# Tuning an antibody Fv against a Caudoviricetes DNA binding protein

The target is a DNA binding protein from Caudoviricetes: MTMQHSTAEKRKRAERLVENLPDMLTASEVMEFFRVSRTTVGEWLKNGSLPGSMKIGRDWRIPKTDIIDLAIKMYGNTEETGEED

The starting Fv, our first template, is: VH: QVQLKESGPGLVAPSQSLSITCTVSGFSLTSYDVNWVRQPPGKGLEWLGMIYYDGNTNYNSALKSRLSISKDNSKSQVFLKMNSLHTDDTARYYCAREFDYVMDYWGQGTTLTVSS VL: DIQMTQSPASLSASVGETVTITCRASGNNEKGLAWYQQKQGKSPQLLVYYAKYLEDGVPSRFSGSGSGTQYSLKINSLQPEDFGSYYCQHNNNGLSTFGGGTKLEIK

Here is the predicted structure of the unmutated complex.
């Protein structure tokens, strides 16, 4: 089995978790979904963890695909030891 | 480390113009908006206006005719200009970084006194 | 356009008491209300954002609440370092407005 098969399962799981989220999220919605602080979301916007994000006036708009990709990356760190056993 | 520091003339005569510079470090002016706020002695905070990351501006409607905010991204500086000064413009002037509607880092402020 | 009422304008309380400061706006806020603390002679500091979230490093005795047109800041078990002024911030139509402020004096 390859990493691509495990990644596809991670993506399907992540897509399930976000299915009720809007296609474009605000910074506050990202905070609530991941249960993280304003400072953490600010760092993600600064360090490229949410690369599709854009600023429109004062508002941040964060595509749901960035949320899925970030969630997959978080699951990859968690599932690397457990799922393959 | 995010820092903002205001510098201005200190004392200016009525009817003259004010120019205050906000020098920032620890963040890019192309990624964050900056607000200007003043506080007359013993009084509350008054929002003056802001400059967006892209250079657009919004102003307090009561002061809009006298205010101009601009910036130089390469020098990490934001500028406040105010024309036709009155003694009522005596205040401490702050610049503050904005993240998503909130002013998360403030300068220490600089005092302007308008007196003959 | 938007009218904001912050109350009380001043408040005197003892260490250990619980106090509540309110902000009322005539219209809805674009992004929930923010609260700032200003200690005497210092710059304002962000305390609460989006009506209810504490900025990092703010003690848990502070809490914010409210939505729409009415918001509150609550300080439980008041400490001597809580002396100072408190301001709410309202956002609407690309503009920001501060409340009139509340001066909190510790007995």
């Amino acid at each position: 089995m390859t990493m691509q098969h495990s990644t596809a399962e991670k993506r399907k799981r992540a897509e399930r978790l976000v299915e009720n989220l809007p296609d474009m999220l605000t910074a506050s919605e990202v905070m609530e979904f991941f249960r993280v602080s304003r400072t953490t979301v600010g760092e993600w916007l600064k360090n490229g963890s949410l690369p599709g994000s854009m600023k429109i006036g004062r508002d941040w708009r964060i595509p749901k695909t960035d949320i899925i990709d970030l969630a997959i990356k978080m699951y990859g760190n968690t599932e690397e030891t457990g799922e393959e056993d | 480390q995010v820092q903002l520091k205001e510098s201005g003339p200190g004392l200016v005569a009525p009817s003259q113009s004010l120019s205050i510079t906000c020098t920032v470090s620890g963040f890019s002016l192309t990624s964050y908006d900056v607000n200007w706020v003043r506080q007359p002695p013993g009084k509350g905070l008054e929002w003056l206006g802001m400059i967006y990351y892209d250079g657009n501006t919004n102003y307090n409607s009561a002061l809009k005719s006298r205010l101009s905010i601009s910036k130089d991204n390469s020098k990490s500086q934001v500028f406040l200009k105010m024309n036709s000064l009155h003694t009522d413009d005596t205040a401490r002037y702050y610049c503050a970084r904005e993240f998503d509607y909130v002013m998360d880092y403030w300068g220490q402020g600089t005092t302007l006194t308008v007196s003959s | 356009d938007i009218q904001m009422t912050q109350s009380p304008a001043s408040l005197s309380a003892s260490v250990g008491e619980t106090v509540t400061i309110t902000c009322r706006a005539s219209g809805n806020n674009e992004k929930g209300l923010a609260w700032y603390q200003q200690k005497q002679g210092k710059s304002p500091q962000l305390l609460v954002y989006y009506a209810k979230y504490l900025e990092d490093g703010v003690p848990s005795r502070f809490s914010g609440s409210g939505s729409g047109t009415q918001y509150s800041l609550k300080i439980n078990s008041l400490q001597p370092e809580d002396f100072g002024s408190y301001y709410c911030q309202h956002n609407n139509n690309g503009l920001s407005t501060f409340g009139g402020g509340t001066k909190l004096e510790i007995k």

Every structure and binding outcome here is a computer prediction rather than a measurement.

## The heavy-chain loops

Does a mutant with H:D100V and L:K31H at least match the template? (H: and L: mark the sequentially numbered antibody chains; target residues have no prefix.) No, it is predicted to fall far short. H:D100 rests against W60, while L:K31 only grazes T26 and D59. Valine removes a negative charge near D59, which sounds helpful, yet the mutant has no reliable pose.

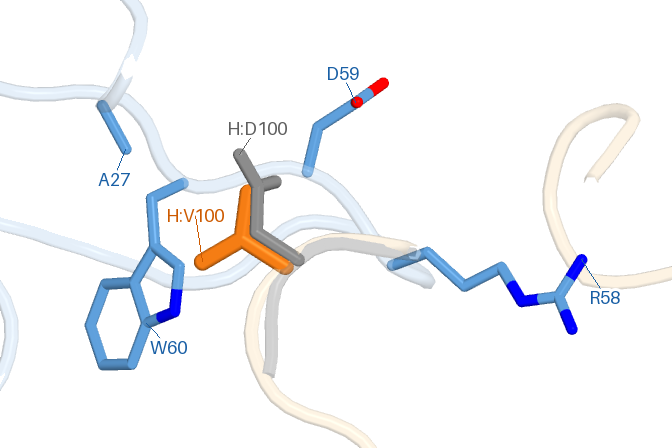
H:D100V laid onto the template's pose near D59 and W60, with the old side chain gray, the new one orange and target residues blue. Here and below, any dashes link polar atoms that lie close in one sampled model; only those that persist from model to model count as bonds in the text.

What do H:D33G and H:Y101V do to predicted binding? Decline, and steeply. Glycine cannot keep H:D33's salt bridge to K55, and valine lacks the ring and hydroxyl of H:Y101, which lies against R58 and D59 and hydrogen-bonds to the latter. No convincing complex emerges.

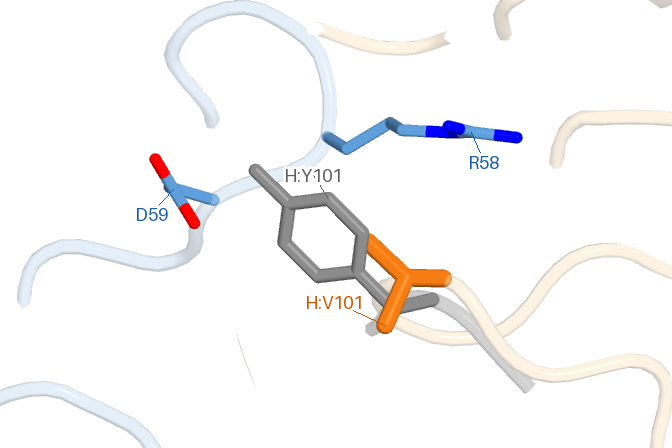
H:Y101V laid onto the template's pose, beside R58 and D59.

Could H:D33G with H:E98D weaken the interaction? Yes, it is expected to weaken it greatly. The original acids pair with K55 and R58. One charge disappears and the other sits on a shorter side chain, possibly out of reach, though the pose is too uncertain to tell.

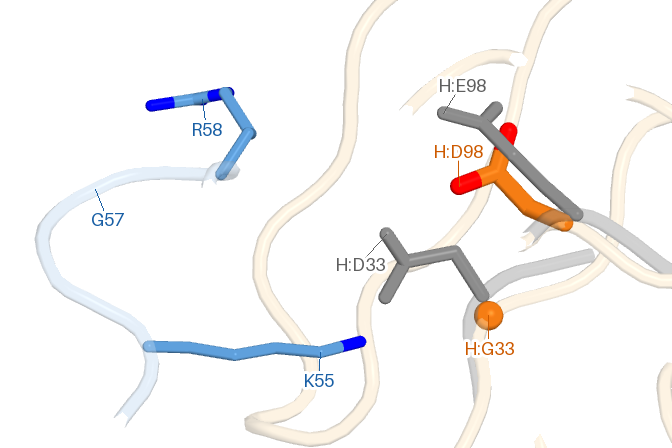
H:D33G and H:E98D with K55, G57 and R58.

## The light chain and its neighbors

Up, down or flat: binding after L:Y49D, L:L95A and L:S96W? Far down, the prediction says. L:Y49 leans on M31 and R38 and hydrogen-bonds to the R38 backbone, a reach aspartate probably lacks. The other two positions border R58, where tryptophan might crowd the fit, but there is no dependable pose to check.

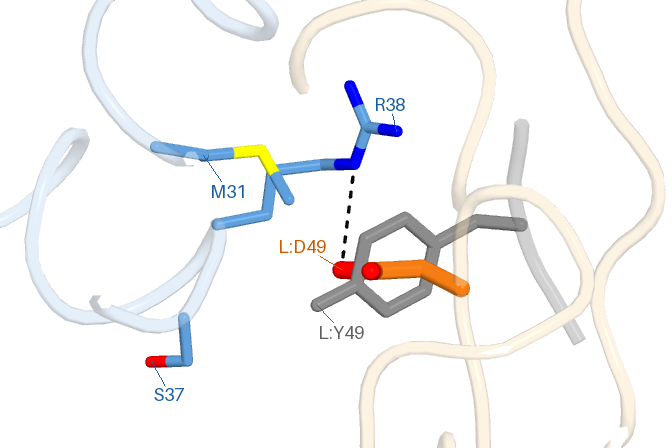
L:Y49D with M31, S37 and R38.

Does L:Y53R with L:N92T clear the bar set by the template? Yes, it is predicted to surpass it. Arginine keeps the contact with M31 and trades a hydrogen bond to E32 for one to the V36 backbone. Its positive charge may also suit the acidic E32 nearby.

Position L:92 makes no steady contact either way. Elsewhere, H:D100 meets A27 and L:D56 bonds to S37, while some contacts with M31 and R58 drop away. Both replacements join the template.

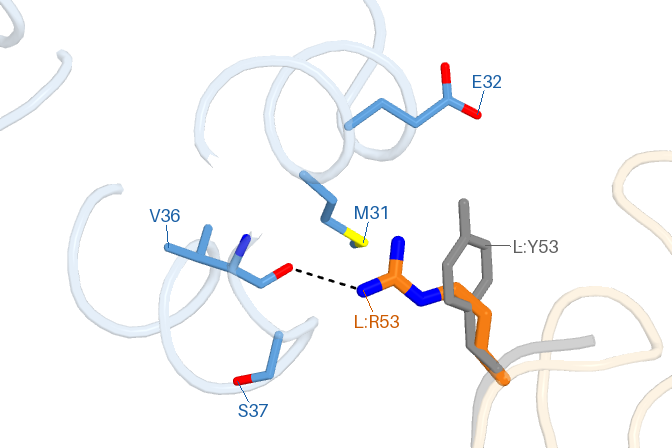
L:Y53R with M31, E32 and V36.

Which word sums up H:Y53F, H:Y101L and L:R53F? Decline, according to the prediction. All three new side chains still nestle against the target, but their hydrogen bonds to the K55 backbone, D59 and the V36 backbone, respectively, are gone. New bonds elsewhere, to R58 and W60, apparently do not compensate.

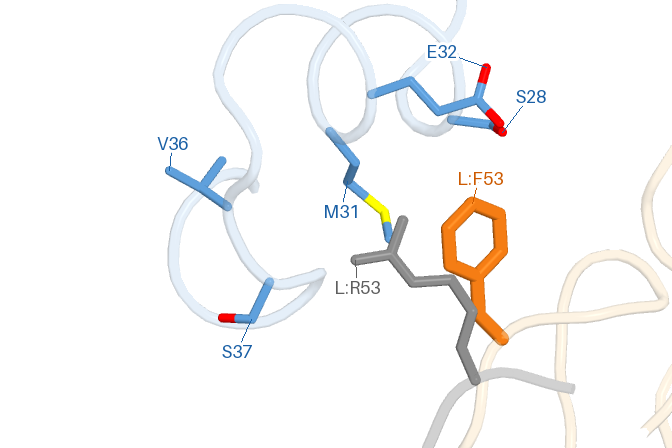
L:R53F with M31, E32 and V36.

Might H:M50D and L:Y49W loosen the antibody's hold? Yes, predicted binding drops sharply. H:M50 lies against R58 and L:Y49 against R38. With no trustworthy pose for the mutant, we can only suspect that a short acid and a bulkier ring fit these arginines poorly.

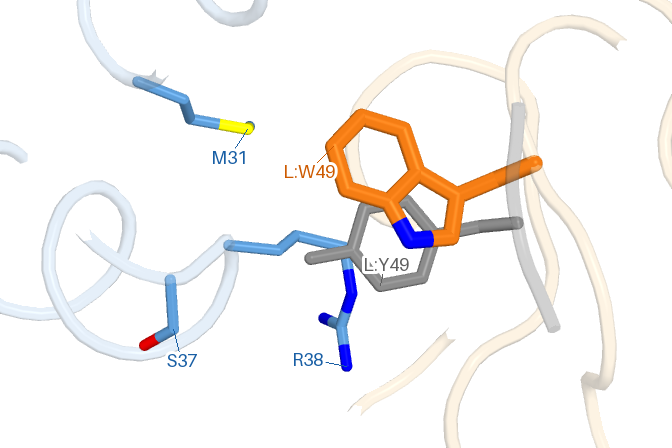
L:Y49W with M31, S37 and R38.

## Around R38, K55 and R58

Does binding go up, down or nowhere with H:F99Q, H:Y101V and L:S96A? Far down, as modelled. H:F99 covers M31, R38, G42 and L45, a largely nonpolar surface that probably suits glutamine less. The other replacements remove groups that hydrogen-bond to D59 and R58, and no clear binding mode remains.

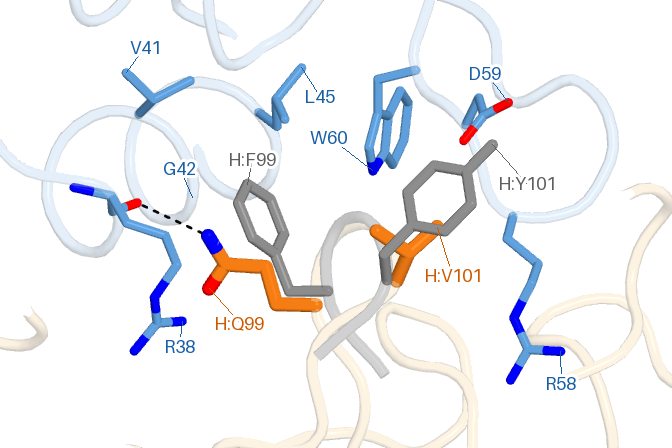
H:F99Q and H:Y101V with R38, L45, R58 and D59.

Can H:M50D, H:Y101E and L:E55Y keep up with the template? No, the mutant is predicted to trail badly. Acids replace two side chains that cradle R58, one of them beside the negative D59, and L:E55's salt bridge to R38 is forfeited. Repulsion is plausible, but no reliable pose confirms it.

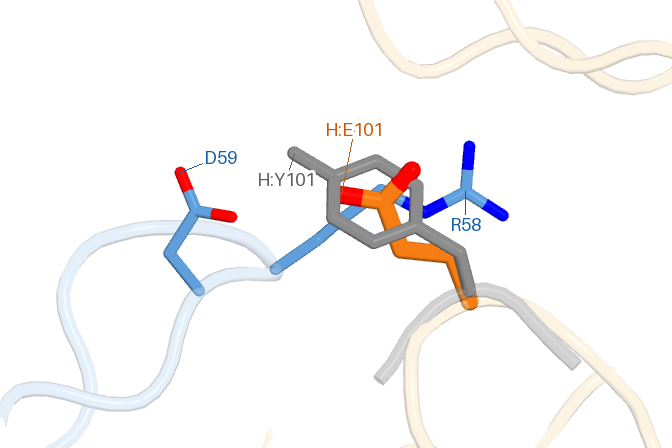
H:Y101E laid onto the template's pose, beside R58 and D59.

What is the forecast for H:F99H with H:Y101V? Decline, a large one. Histidine offers a smaller, more polar ring to the surface around G42 and L45, and valine again removes the tyrosine at R58 and D59. The mutant cannot be placed confidently, and either replacement could be responsible.

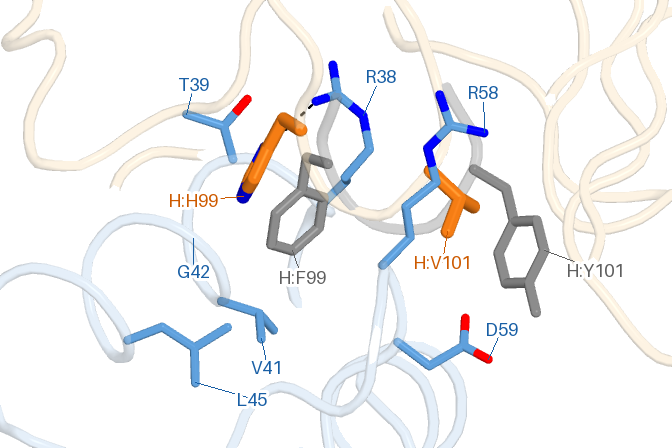
H:F99H and H:Y101V with G42, L45, R58 and D59.

Could H:D33Q, H:M50W and H:Y52W weaken binding? Yes, the computed loss is large. The salt bridge to K55 becomes a neutral hydrogen bond, and H:W50 only brushes R58, where methionine sat against it. H:W52 preserves the contacts with G57 and R58, so the extra bulk seems to buy nothing.

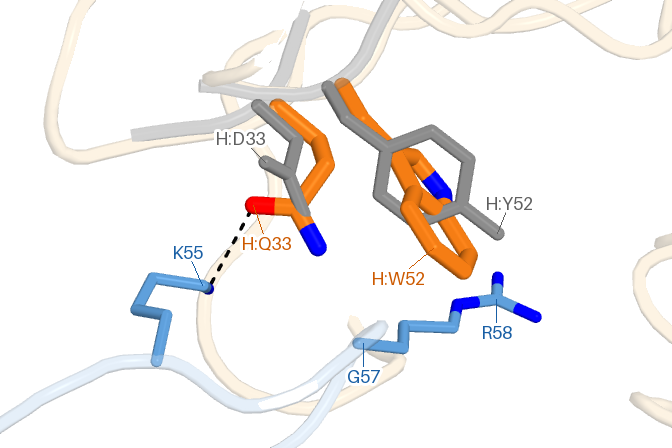
H:Y52W and H:D33Q with K55, G57 and R58.

Up, down or flat after H:S31G and L:Y49W? Sharply down, in the prediction. H:S31 hardly touches the target to begin with. L:W49 contacts M31 and R38 but loses tyrosine's hydrogen bond to the R38 backbone. That loss may matter, although neighboring contacts shift too.

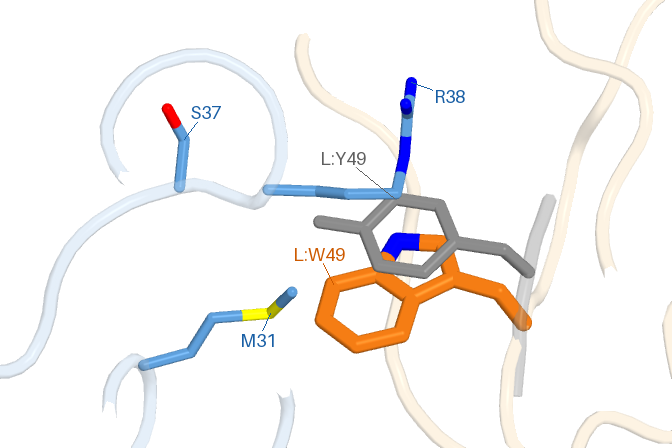
L:Y49W beside M31, S37 and R38.

Is H:D33W with L:G94D at least as good as the template? No, it is predicted to be far worse. Tryptophan lies against K55 and R58 but cannot form the salt bridge, while position L:94 still only skims R58. The light chain gains bonds to R58 and D59, so the setback suggests that the charge at H:33 is valuable.

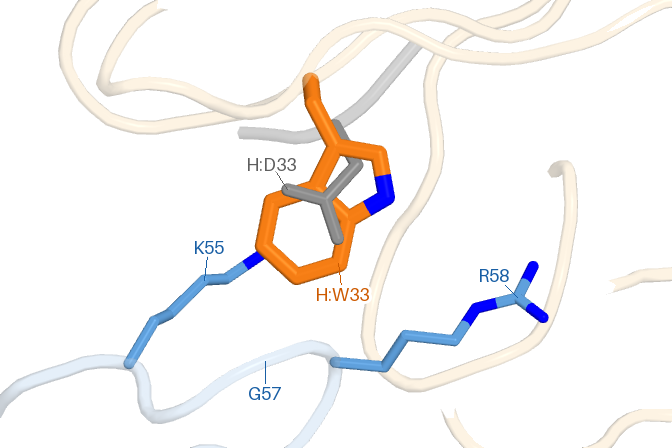
H:D33W with K55, G57 and R58.

## The edge near A27 and S28

What follows from H:D100P and L:S96T? Decline, predicted to be severe. H:D100 touches A27 and sits near D59, and L:S96 hydrogen-bonds to R58. Proline might distort the loop, or threonine's methyl might intrude, but without a credible pose the contacts cannot say.

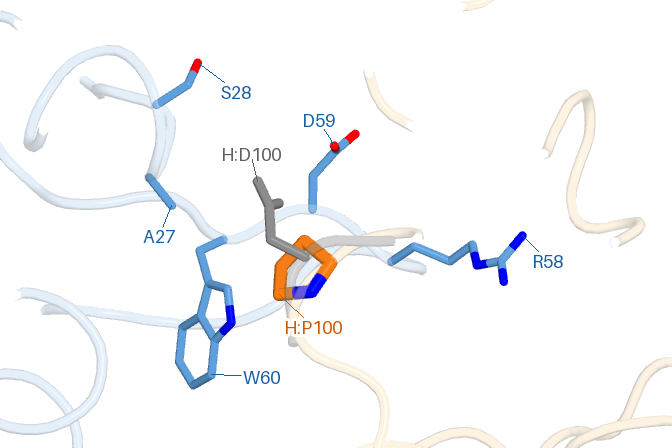
H:D100P laid onto the template's pose, near A27, D59 and W60.

Could H:N58D, L:E30T and L:Y50Q weaken the interaction? Unlikely; they are predicted to strengthen it. L:Y50 rests on S28 and M31, whereas glutamine leaves M31 and adds a hydrogen bond to the small, polar S28. The other two positions make no steady contact before or after.

L:K31 now forms a salt bridge with D59, the backbones of L:T92 and L:L95 bond to R58, and H:D100 no longer sits close to D59's like charge. These gains seem to outweigh lost bonds from L:R53 to V36 and from L:N91 to R58. All three replacements enter the template.

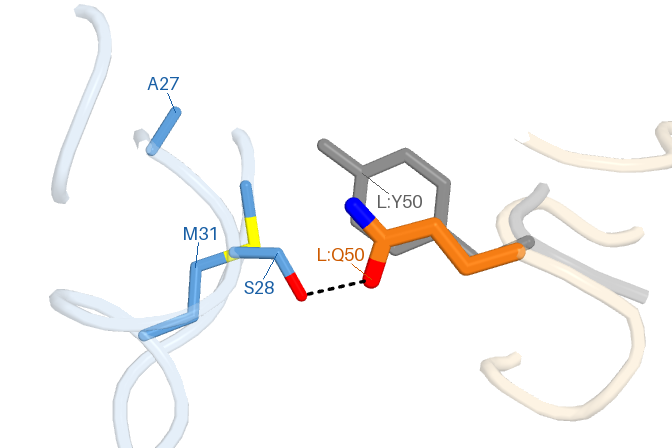
L:Y50Q with A27, S28 and M31.

## CDR-H3 and its surroundings

Up, down or flat with H:Y53E, H:E98F and H:F99L? Down, as computed. H:E53 swaps a hydrogen bond to the K55 backbone for a salt bridge, but H:F98 gives up the salt bridge to R58 and simply leans on it. Leucine keeps only W60 from phenylalanine's footprint across R38, V41, G42, L45 and W60, probably leaving that patch underfilled.

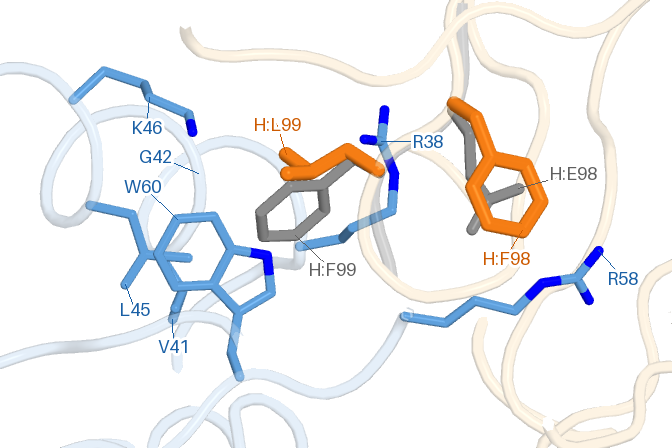
H:F99L and H:E98F with R38, L45, R58 and W60.

Does H:Y101V with L:R53Y measure up to the template? No, it is expected to fall far short. Valine touches R58 but loses D59. The restored tyrosine at L:53 hydrogen-bonds to E32, whereas arginine in this template forms a salt bridge there and also contacts M31. The hold on both target acids thus appears to suffer.

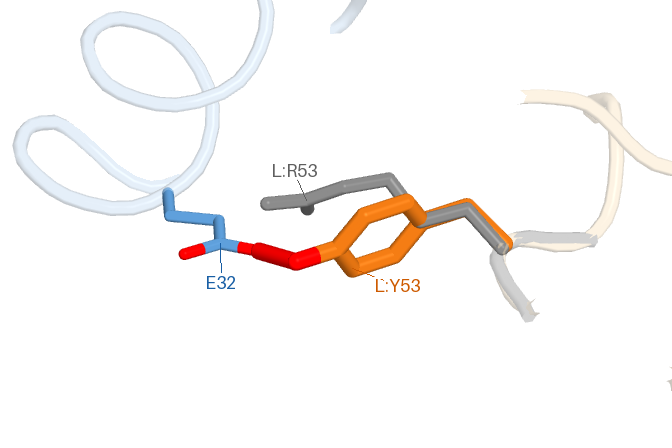
L:R53Y beside E32, with the template laid onto the mutant's pose.

Which word describes binding after H:F99Y, H:D104S and L:K31S? Decline, the prediction says. Tyrosine keeps R38, G42 and L45 but loses V41 and W60. H:S104 reduces a salt bridge with R38 to a hydrogen bond, and L:S31 abandons the one with D59. Any of these losses could contribute.

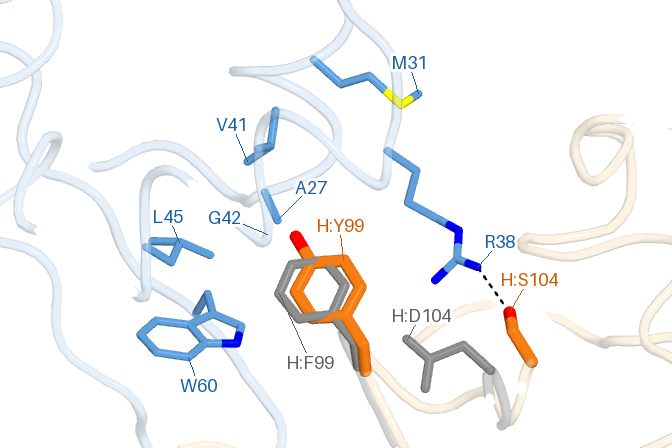
H:F99Y and H:D104S with R38, V41, L45 and W60.

## The whole interface

The best design carries H:N58D, L:E30T, L:Y50Q, L:Y53R and L:N92T: VH: QVQLKESGPGLVAPSQSLSITCTVSGFSLTSYDVNWVRQPPGKGLEWLGMIYYDGNTDYNSALKSRLSISKDNSKSQVFLKMNSLHTDDTARYYCAREFDYVMDYWGQGTTLTVSS VL: DIQMTQSPASLSASVGETVTITCRASGNNTKGLAWYQQKQGKSPQLLVYQAKRLEDGVPSRFSGSGSGTQYSLKINSLQPEDFGSYYCQHNTNGLSTFGGGTKLEIK

It is predicted to bind far better than the starting Fv, with moderate confidence in the modelled interface.

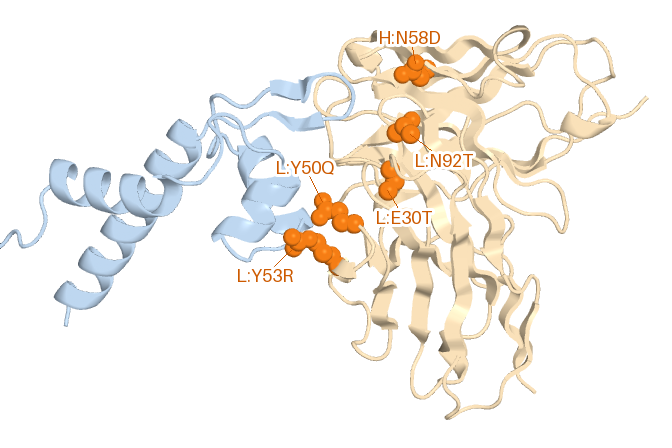
The final complex, with the target pale blue, the binder pale orange and side chains that differ from the start as orange spheres.

Every mutant combines replacements, so lessons about single positions are inferences. The predictions favor matched charges: acids at H:33 for K55, at H:98 for R58, and at H:104 and L:55 for R38, plus bases at L:31 for D59 and L:53 for E32. They also favor phenylalanine at H:99 for the patch around V41, L45 and W60, hydrogen-bonding tyrosines at H:53, H:101 and L:49, methionine at H:50 against R58, and glutamine at L:50 facing S28.

They argue against trading salt bridges for bulk, shrinking H:F99 or making it polar, stripping those tyrosines of their hydrogen bonds, and putting valine or proline at H:100. The favored binder keeps its heavy-chain contacts and offers long, polar light-chain side chains to the helix bearing S28, M31 and E32.